# Reading an antibody interface, one round of mutations at a time

The starting design is an antibody Fv, with a heavy chain (HC) and a light chain (LC), set against the D-isomer specific 2-hydroxyacid dehydrogenase NAD-binding domain-containing protein of Rotaria sp. Silwood2. Every structure and binding outcome here is computed, with no experiment behind it.

Target sequence: MSDSTIGIVGLGRIGLAIARRLQSMAIKKILYSGTRKKQFDSDEDKQLFSFVPFDQLLEESDFVIISCSLNSQTKNMFDSCAFKKMKKDAILINVSRGEIVDQDALYDALTTGKIAAAGNSNI

Starting design: VH: QVQLVQSGAEVKKPGSSVKVSCKAFGGTFRKLRISWVRQAPGQGLEWMGRIIPDSGYTNYAQKFQGRVTLIADKSTNTAYMELSSLRSEDTAVYYCAGRQFKGGILTDIIWGQGTMVTVSS VL: DIQMTQSPSSLSASVGDRVTITCRASQGIGEFLAWYQQKPEKAPKSLIYAADDLASGVPSRFSGSGSGTDFTLTISSLQPEDFATYYCQQYVSPPRTFGGGTKVEIK

Numbering is sequential along each chain, and residues marked HC or LC are the binder's.

The HC faces a target helix: HC Arg33 and Arg50 form salt bridges with target Glu60 and Glu59, respectively, and HC Tyr57 rests against Glu59. LC Phe32 covers target Phe51, Val52 and Pro53, with LC Tyr91 also on Pro53. LC Glu31, Ala50, Asp52 and Asp53 surround target Lys37. Each round is compared with the working design, the best one so far.

## Round 1

Q: Is HC Y57R + LC F32V expected to keep, gain or lose binding?

A: It is likely to lose binding. No reliable pose emerges. The mutations replace the CDR-H2 ring on target Glu59 and the CDR-L1 ring on target Phe51, Val52 and Pro53. Valine may be too short for that hydrophobic patch, but this round cannot separate the two changes.

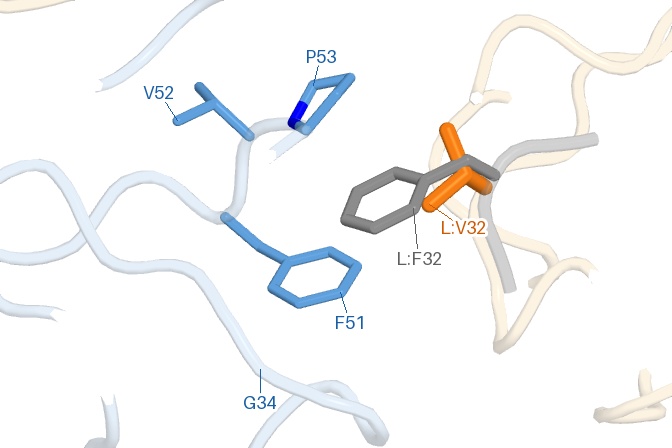
LC F32V beside target Phe51, Val52 and Pro53, with the old side chain gray, the new one orange and target residues blue. Throughout, dashed lines are the polar contacts of just the one model drawn; the text follows the consensus of the predictions, so the two can differ.

## Round 2

Q: Would HC G104T be preferred over the working design?

A: Yes, it is predicted to bind better, and it is kept. In CDR-H3, glycine only grazes target Lys29 and Ser50. Threonine hydrogen-bonds to the backbone of target Gln47 and, through its own backbone, to Ser50. HC Phe101 also settles against target Lys29 and Leu31, suggesting a better-seated loop.

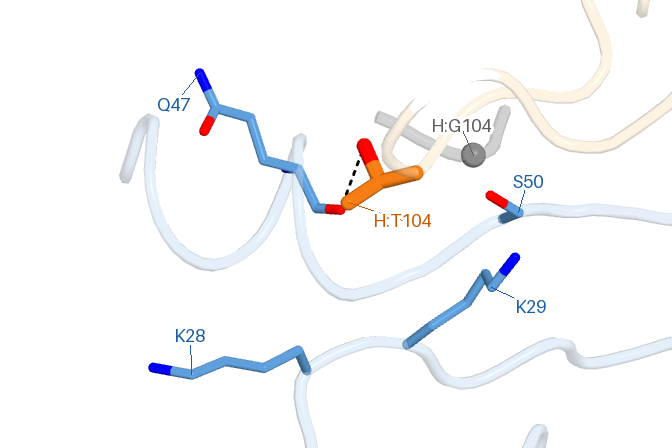
HC G104T near target Lys29, Gln47 and Ser50.

## Round 3

Q: Say we engineer HC G103S + LC P94A. Gain, loss or no real change?

A: A predicted gain, and both carry forward. The contacts do not explain it. HC Ser103 brushes target Lys29 as glycine did, LC Ala94 in CDR-L3 gives up a faint touch on target Asp55, and LC Glu31 loses contact with target Thr35 and Arg36.

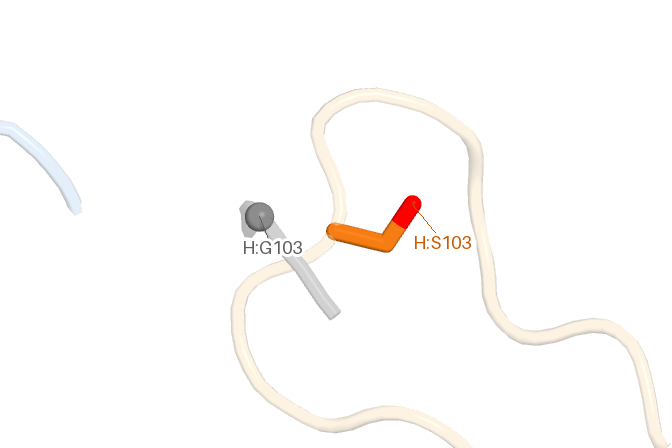
HC G103S, with no target residue near enough to draw.

## Round 4

Q: Is HC R99P + LC F32L worth synthesizing for tighter binding?

A: No, it is predicted to bind far worse and has no dependable pose. Proline removes a CDR-H3 salt bridge to target Glu60 and constrains the backbone, while leucine replaces the flat ring over target Phe51, Val52 and Pro53. Either could be responsible.

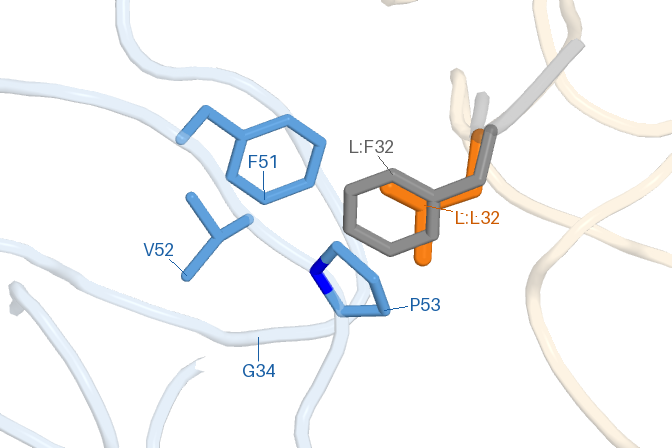
LC F32L beside target Phe51, Val52 and Pro53.

## Round 5

Q: Which way does binding move with HC Y57F + LC F32Y + LC V92I?

A: The prediction stays about flat, so the working design stands. HC Phe57 still lies against target Glu59 but lacks tyrosine's hydrogen bond. LC Tyr32 keeps the ring's packing and adds hydrogen bonds to the backbone of target Gly34 and Val52, while LC Ile92 only skims Pro53. Gains and losses may cancel.

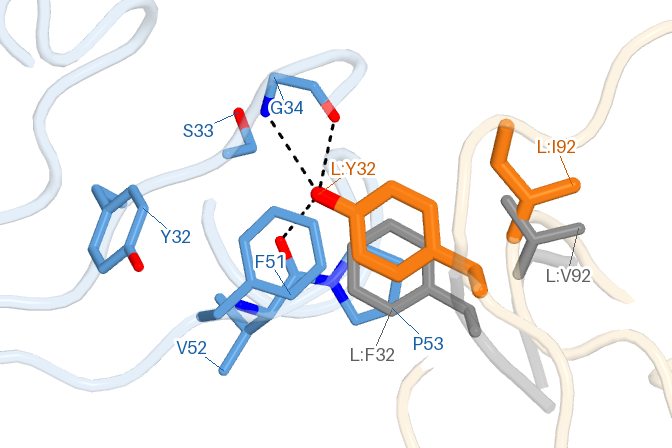
LC F32Y + LC V92I near target Gly34, Phe51, Val52 and Pro53.

## Round 6

Q: Should we expect HC Y57R + LC R96Y to keep, gain or lose binding?

A: A gain is likely, and both are adopted. HC Arg57 trades target Glu59 for hydrogen bonds to the backbone of target Lys84, Lys85 and Met86; arginine suits the exposed carbonyls at a helix end. LC Tyr96 makes no lasting contact, where arginine grazed target Gln56. Neither is tested alone, but this result casts suspicion on LC F32V in round 1.

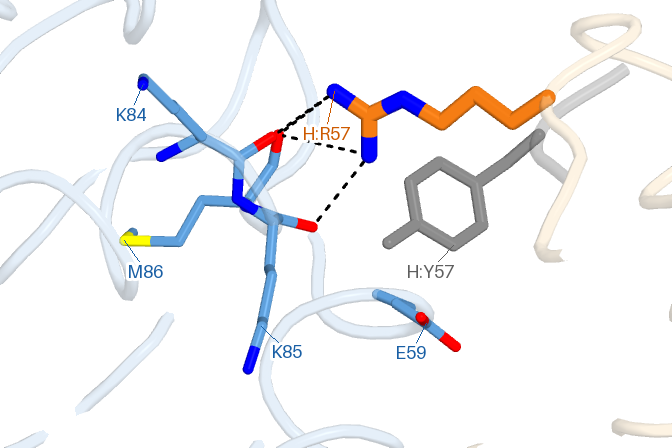
HC Y57R near target Glu59, Lys84, Lys85 and Met86.

## Round 7

Q: Would LC V92Y engage the target better than the working design?

A: No, the working design is predicted to bind better. Valine only brushes target Pro53 and Asp55, whereas tyrosine packs against Pro53 and Phe54 and forms backbone hydrogen bonds with Phe54 and Asp55. However, the pose shifts: HC Phe101 leaves target Glu60 and HC Lys102 leaves target Asp3. The local gain seems to cost more elsewhere.

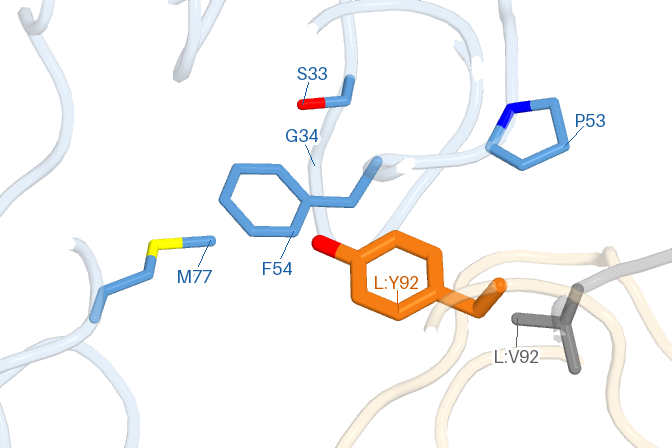
LC V92Y near target Pro53 and Phe54.

## Round 8

Q: Suppose we introduce HC K102Y. Gain, loss or no real change?

A: No real change is predicted, and it is not kept. The CDR-H3 lysine's hydrogen bond to the backbone of target Asp3 gives way to a glancing touch on target Lys29, so that bond appears dispensable.

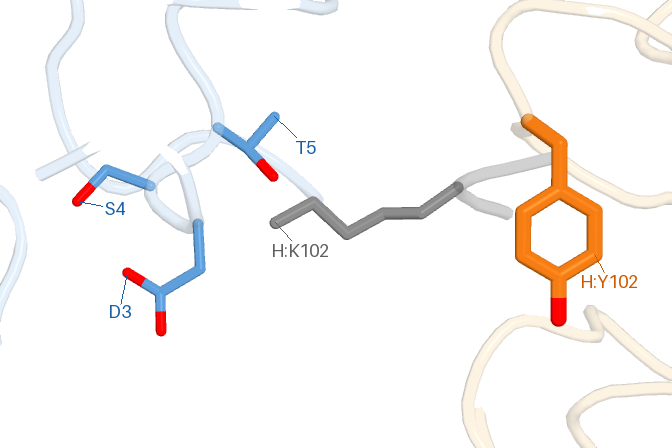
HC K102Y near target Asp3, Ser4 and Thr5.

## Round 9

Q: Is LC F32M + LC D53Y worth making if the goal is tighter binding?

A: No, predicted binding is far worse, with no trustworthy pose. Flexible methionine replaces the ring on target Phe51, Val52 and Pro53, while tyrosine removes a CDR-L2 charge that paired with target Lys37. Both losses could contribute.

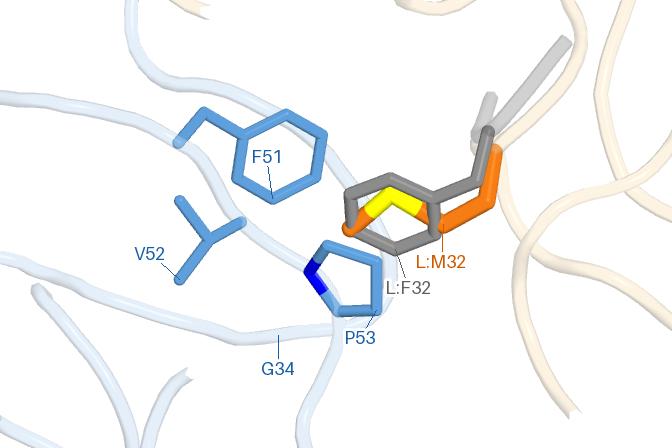
LC F32M beside target Phe51, Val52 and Pro53.

## Round 10

Q: In which direction does LC E31I + LC V92A move binding?

A: Downward, in the prediction. LC Glu31 lay against target Lys37 and hydrogen-bonded to its backbone; isoleucine meets target Phe51 instead. LC Ala92 is as peripheral as valine. The pose shifts, breaking the LC Ala50 bond to target Lys37 and the HC contacts lost in round 7. Glutamate may help hold the LC in place, though it is not tested alone.

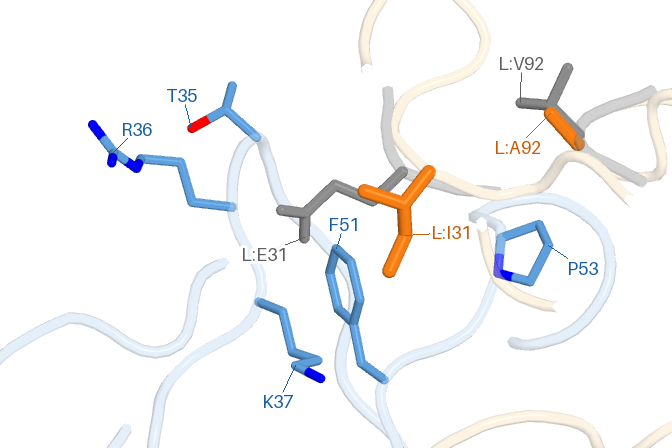
LC E31I + LC V92A near target Lys37, Phe51 and Pro53.

## Round 11

Q: Is HC F101I + HC K102G + LC V92Y likely to keep, gain or lose binding?

A: It is expected to gain, and all three enter the working design. HC Ile101 keeps phenylalanine's contact with target Glu60 but not Thr5. HC Gly102 abandons target Asp3 and hydrogen-bonds to Glu60 through its backbone, while HC Arg33 gains a salt bridge to target Glu59. LC Tyr92 now only grazes target Pro53. Since it was unfavorable alone, the remodelled CDR-H3 plausibly helps or accommodates it.

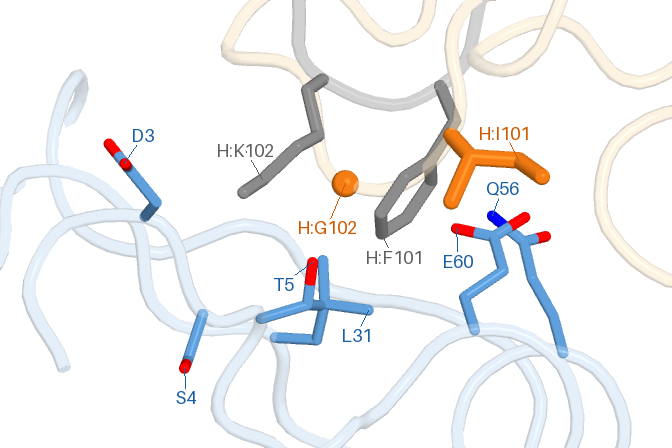
HC K102G + HC F101I near target Asp3, Thr5 and Glu60.

## Round 12

Q: Would HC R57D + LC S93W be preferred over the working design?

A: No, neither is predicted to bind better, so nothing changes. Aspartate loses arginine's bonds to the backbone of target Lys84, Lys85 and Met86. Where serine brushed target Asp55, LC Trp93 packs against Asp55 and Lys85, and LC Ala94 and Tyr96 gain hydrogen bonds to Asp55. These CDR-L3 contacts may offset the loss.

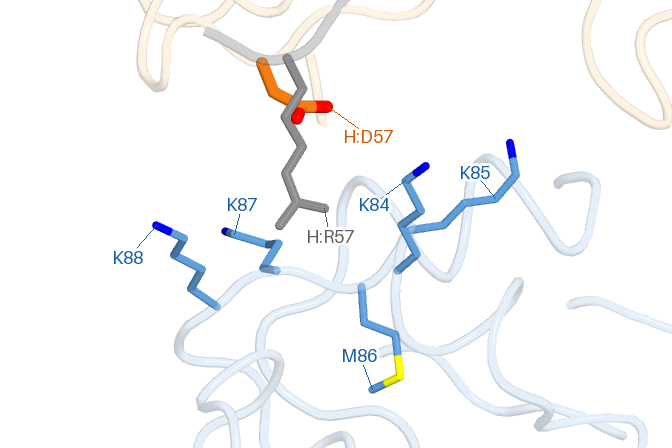
HC R57D near target Lys84, Lys85 and Met86.

## Round 13

Q: Say we build HC I101N + HC T104W + LC D53Y. Gain, loss or no real change?

A: A predicted loss. HC Asn101 still meets target Glu60, and bulky HC Trp104 only skims target Lys29 and Gln47. LC Tyr53 replaces a salt bridge to target Lys37 with packing, and LC Glu31 stops packing there. The weaker hold on Lys37 is a plausible cause, despite added packing by HC Arg33 and Arg57.

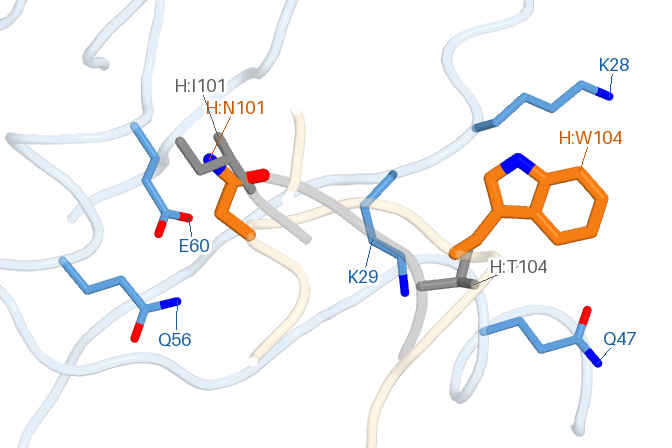
HC T104W + HC I101N near target Lys29, Gln47 and Glu60.

## Round 14

Q: Is LC F32G worth synthesizing in pursuit of tighter binding?

A: No, it is expected to bind far worse, and no credible pose remains. Glycine leaves no side chain to cover target Phe51, Val52 and Pro53. This lone mutation isolates the position and suggests that losing the ring also matters in rounds 1, 4 and 9.

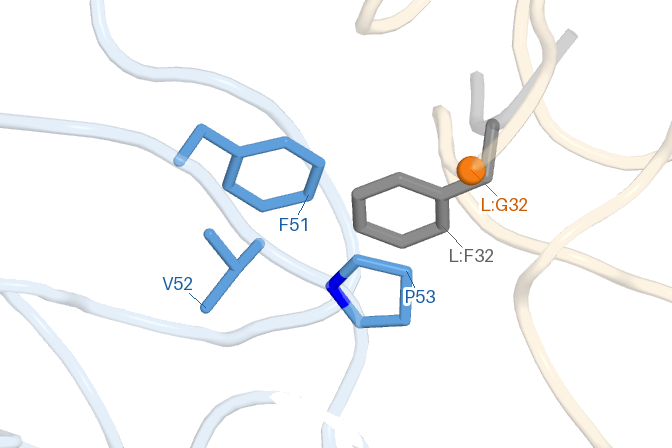
LC F32G beside target Phe51, Val52 and Pro53.

## Round 15

Q: Which way does HC L106G move binding?

A: Upward, by prediction, and it is retained. Neither leucine nor glycine holds a steady target contact, so the contacts offer no explanation. Glycine may let CDR-H3 adopt a more suitable shape.

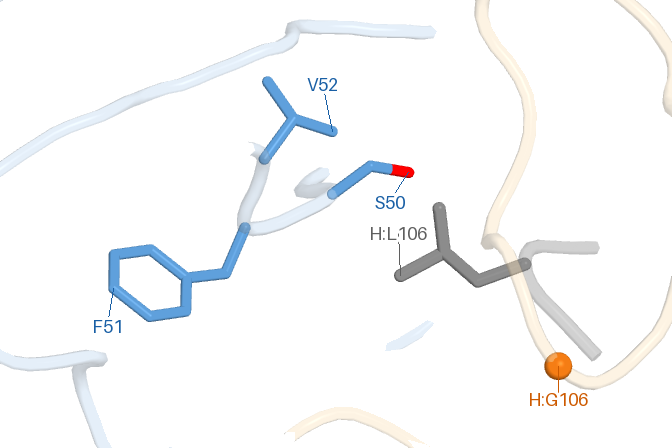
HC L106G with target Ser50, Phe51 and Val52.

## Round 16

Q: Should LC Y91W + LC Y92Q + LC Y96F keep, gain or lose binding?

A: It is likely to lose binding and is set aside. LC Tyr91 packed against target Pro53, which the larger tryptophan only brushes. LC Gln92 stays peripheral and LC Phe96 stays out of steady contact. Poorer packing on Pro53 may outweigh a new hydrogen bond from HC Arg99 to target Gln56.

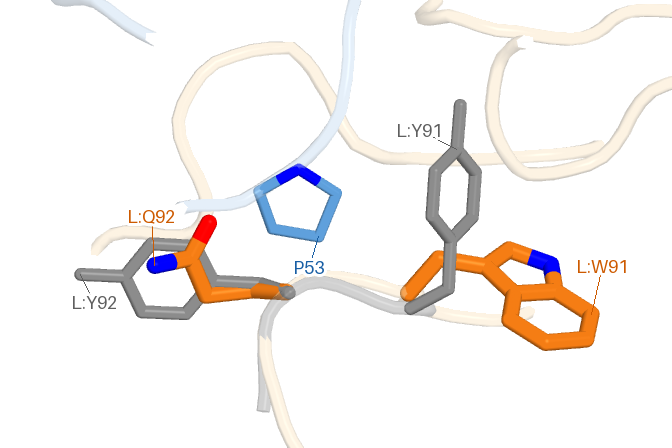
LC Y91W + LC Y92Q beside target Pro53.

## The resulting design

The best design comes from round 15 and carries HC Y57R + F101I + K102G + G103S + G104T + L106G and LC V92Y + P94A + R96Y. It is predicted to bind far better than the start, with a confidently modelled interface.

Final design: VH: QVQLVQSGAEVKKPGSSVKVSCKAFGGTFRKLRISWVRQAPGQGLEWMGRIIPDSGRTNYAQKFQGRVTLIADKSTNTAYMELSSLRSEDTAVYYCAGRQIGSTIGTDIIWGQGTMVTVSS VL: DIQMTQSPSSLSASVGDRVTITCRASQGIGEFLAWYQQKPEKAPKSLIYAADDLASGVPSRFSGSGSGTDFTLTISSLQPEDFATYYCQQYYSAPYTFGGGTKVEIK

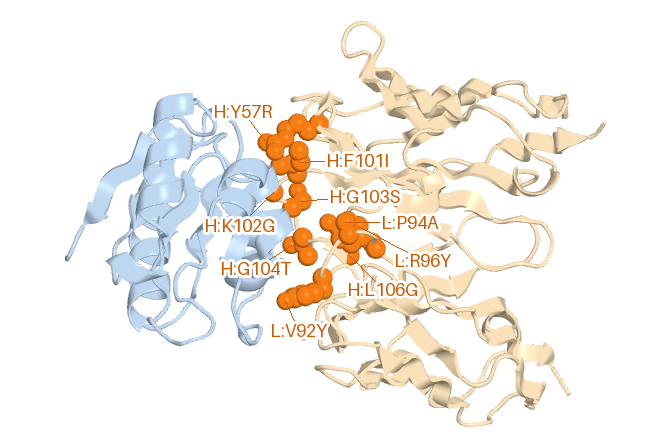
The final complex, with the target pale blue, the binder pale orange and side chains that differ from the start as orange spheres.

## What this target wants

The predictions favor an aromatic ring at LC position 32 over target Phe51, Val52 and Pro53, supported by LC Tyr91. Phenylalanine serves, and tyrosine appears tolerated.

They also favor complementary charges: LC Asp52 and Asp53 at target Lys37, with LC Glu31 alongside, and HC Arg33 and Arg50 at target Glu59 and Glu60. HC Arg57 suits the target backbone at Lys84 and Met86, though other contacts may substitute for it.

In CDR-H3, modelled binding favors mostly compact residues: HC Ile101 and Gly102 against target Glu60, threonine at 104 and glycine at 106.

The predictions argue against a non-aromatic residue at LC position 32, hydrophobic replacements for the acids around target Lys37, and extra local contacts that pull the rest of the binder out of place.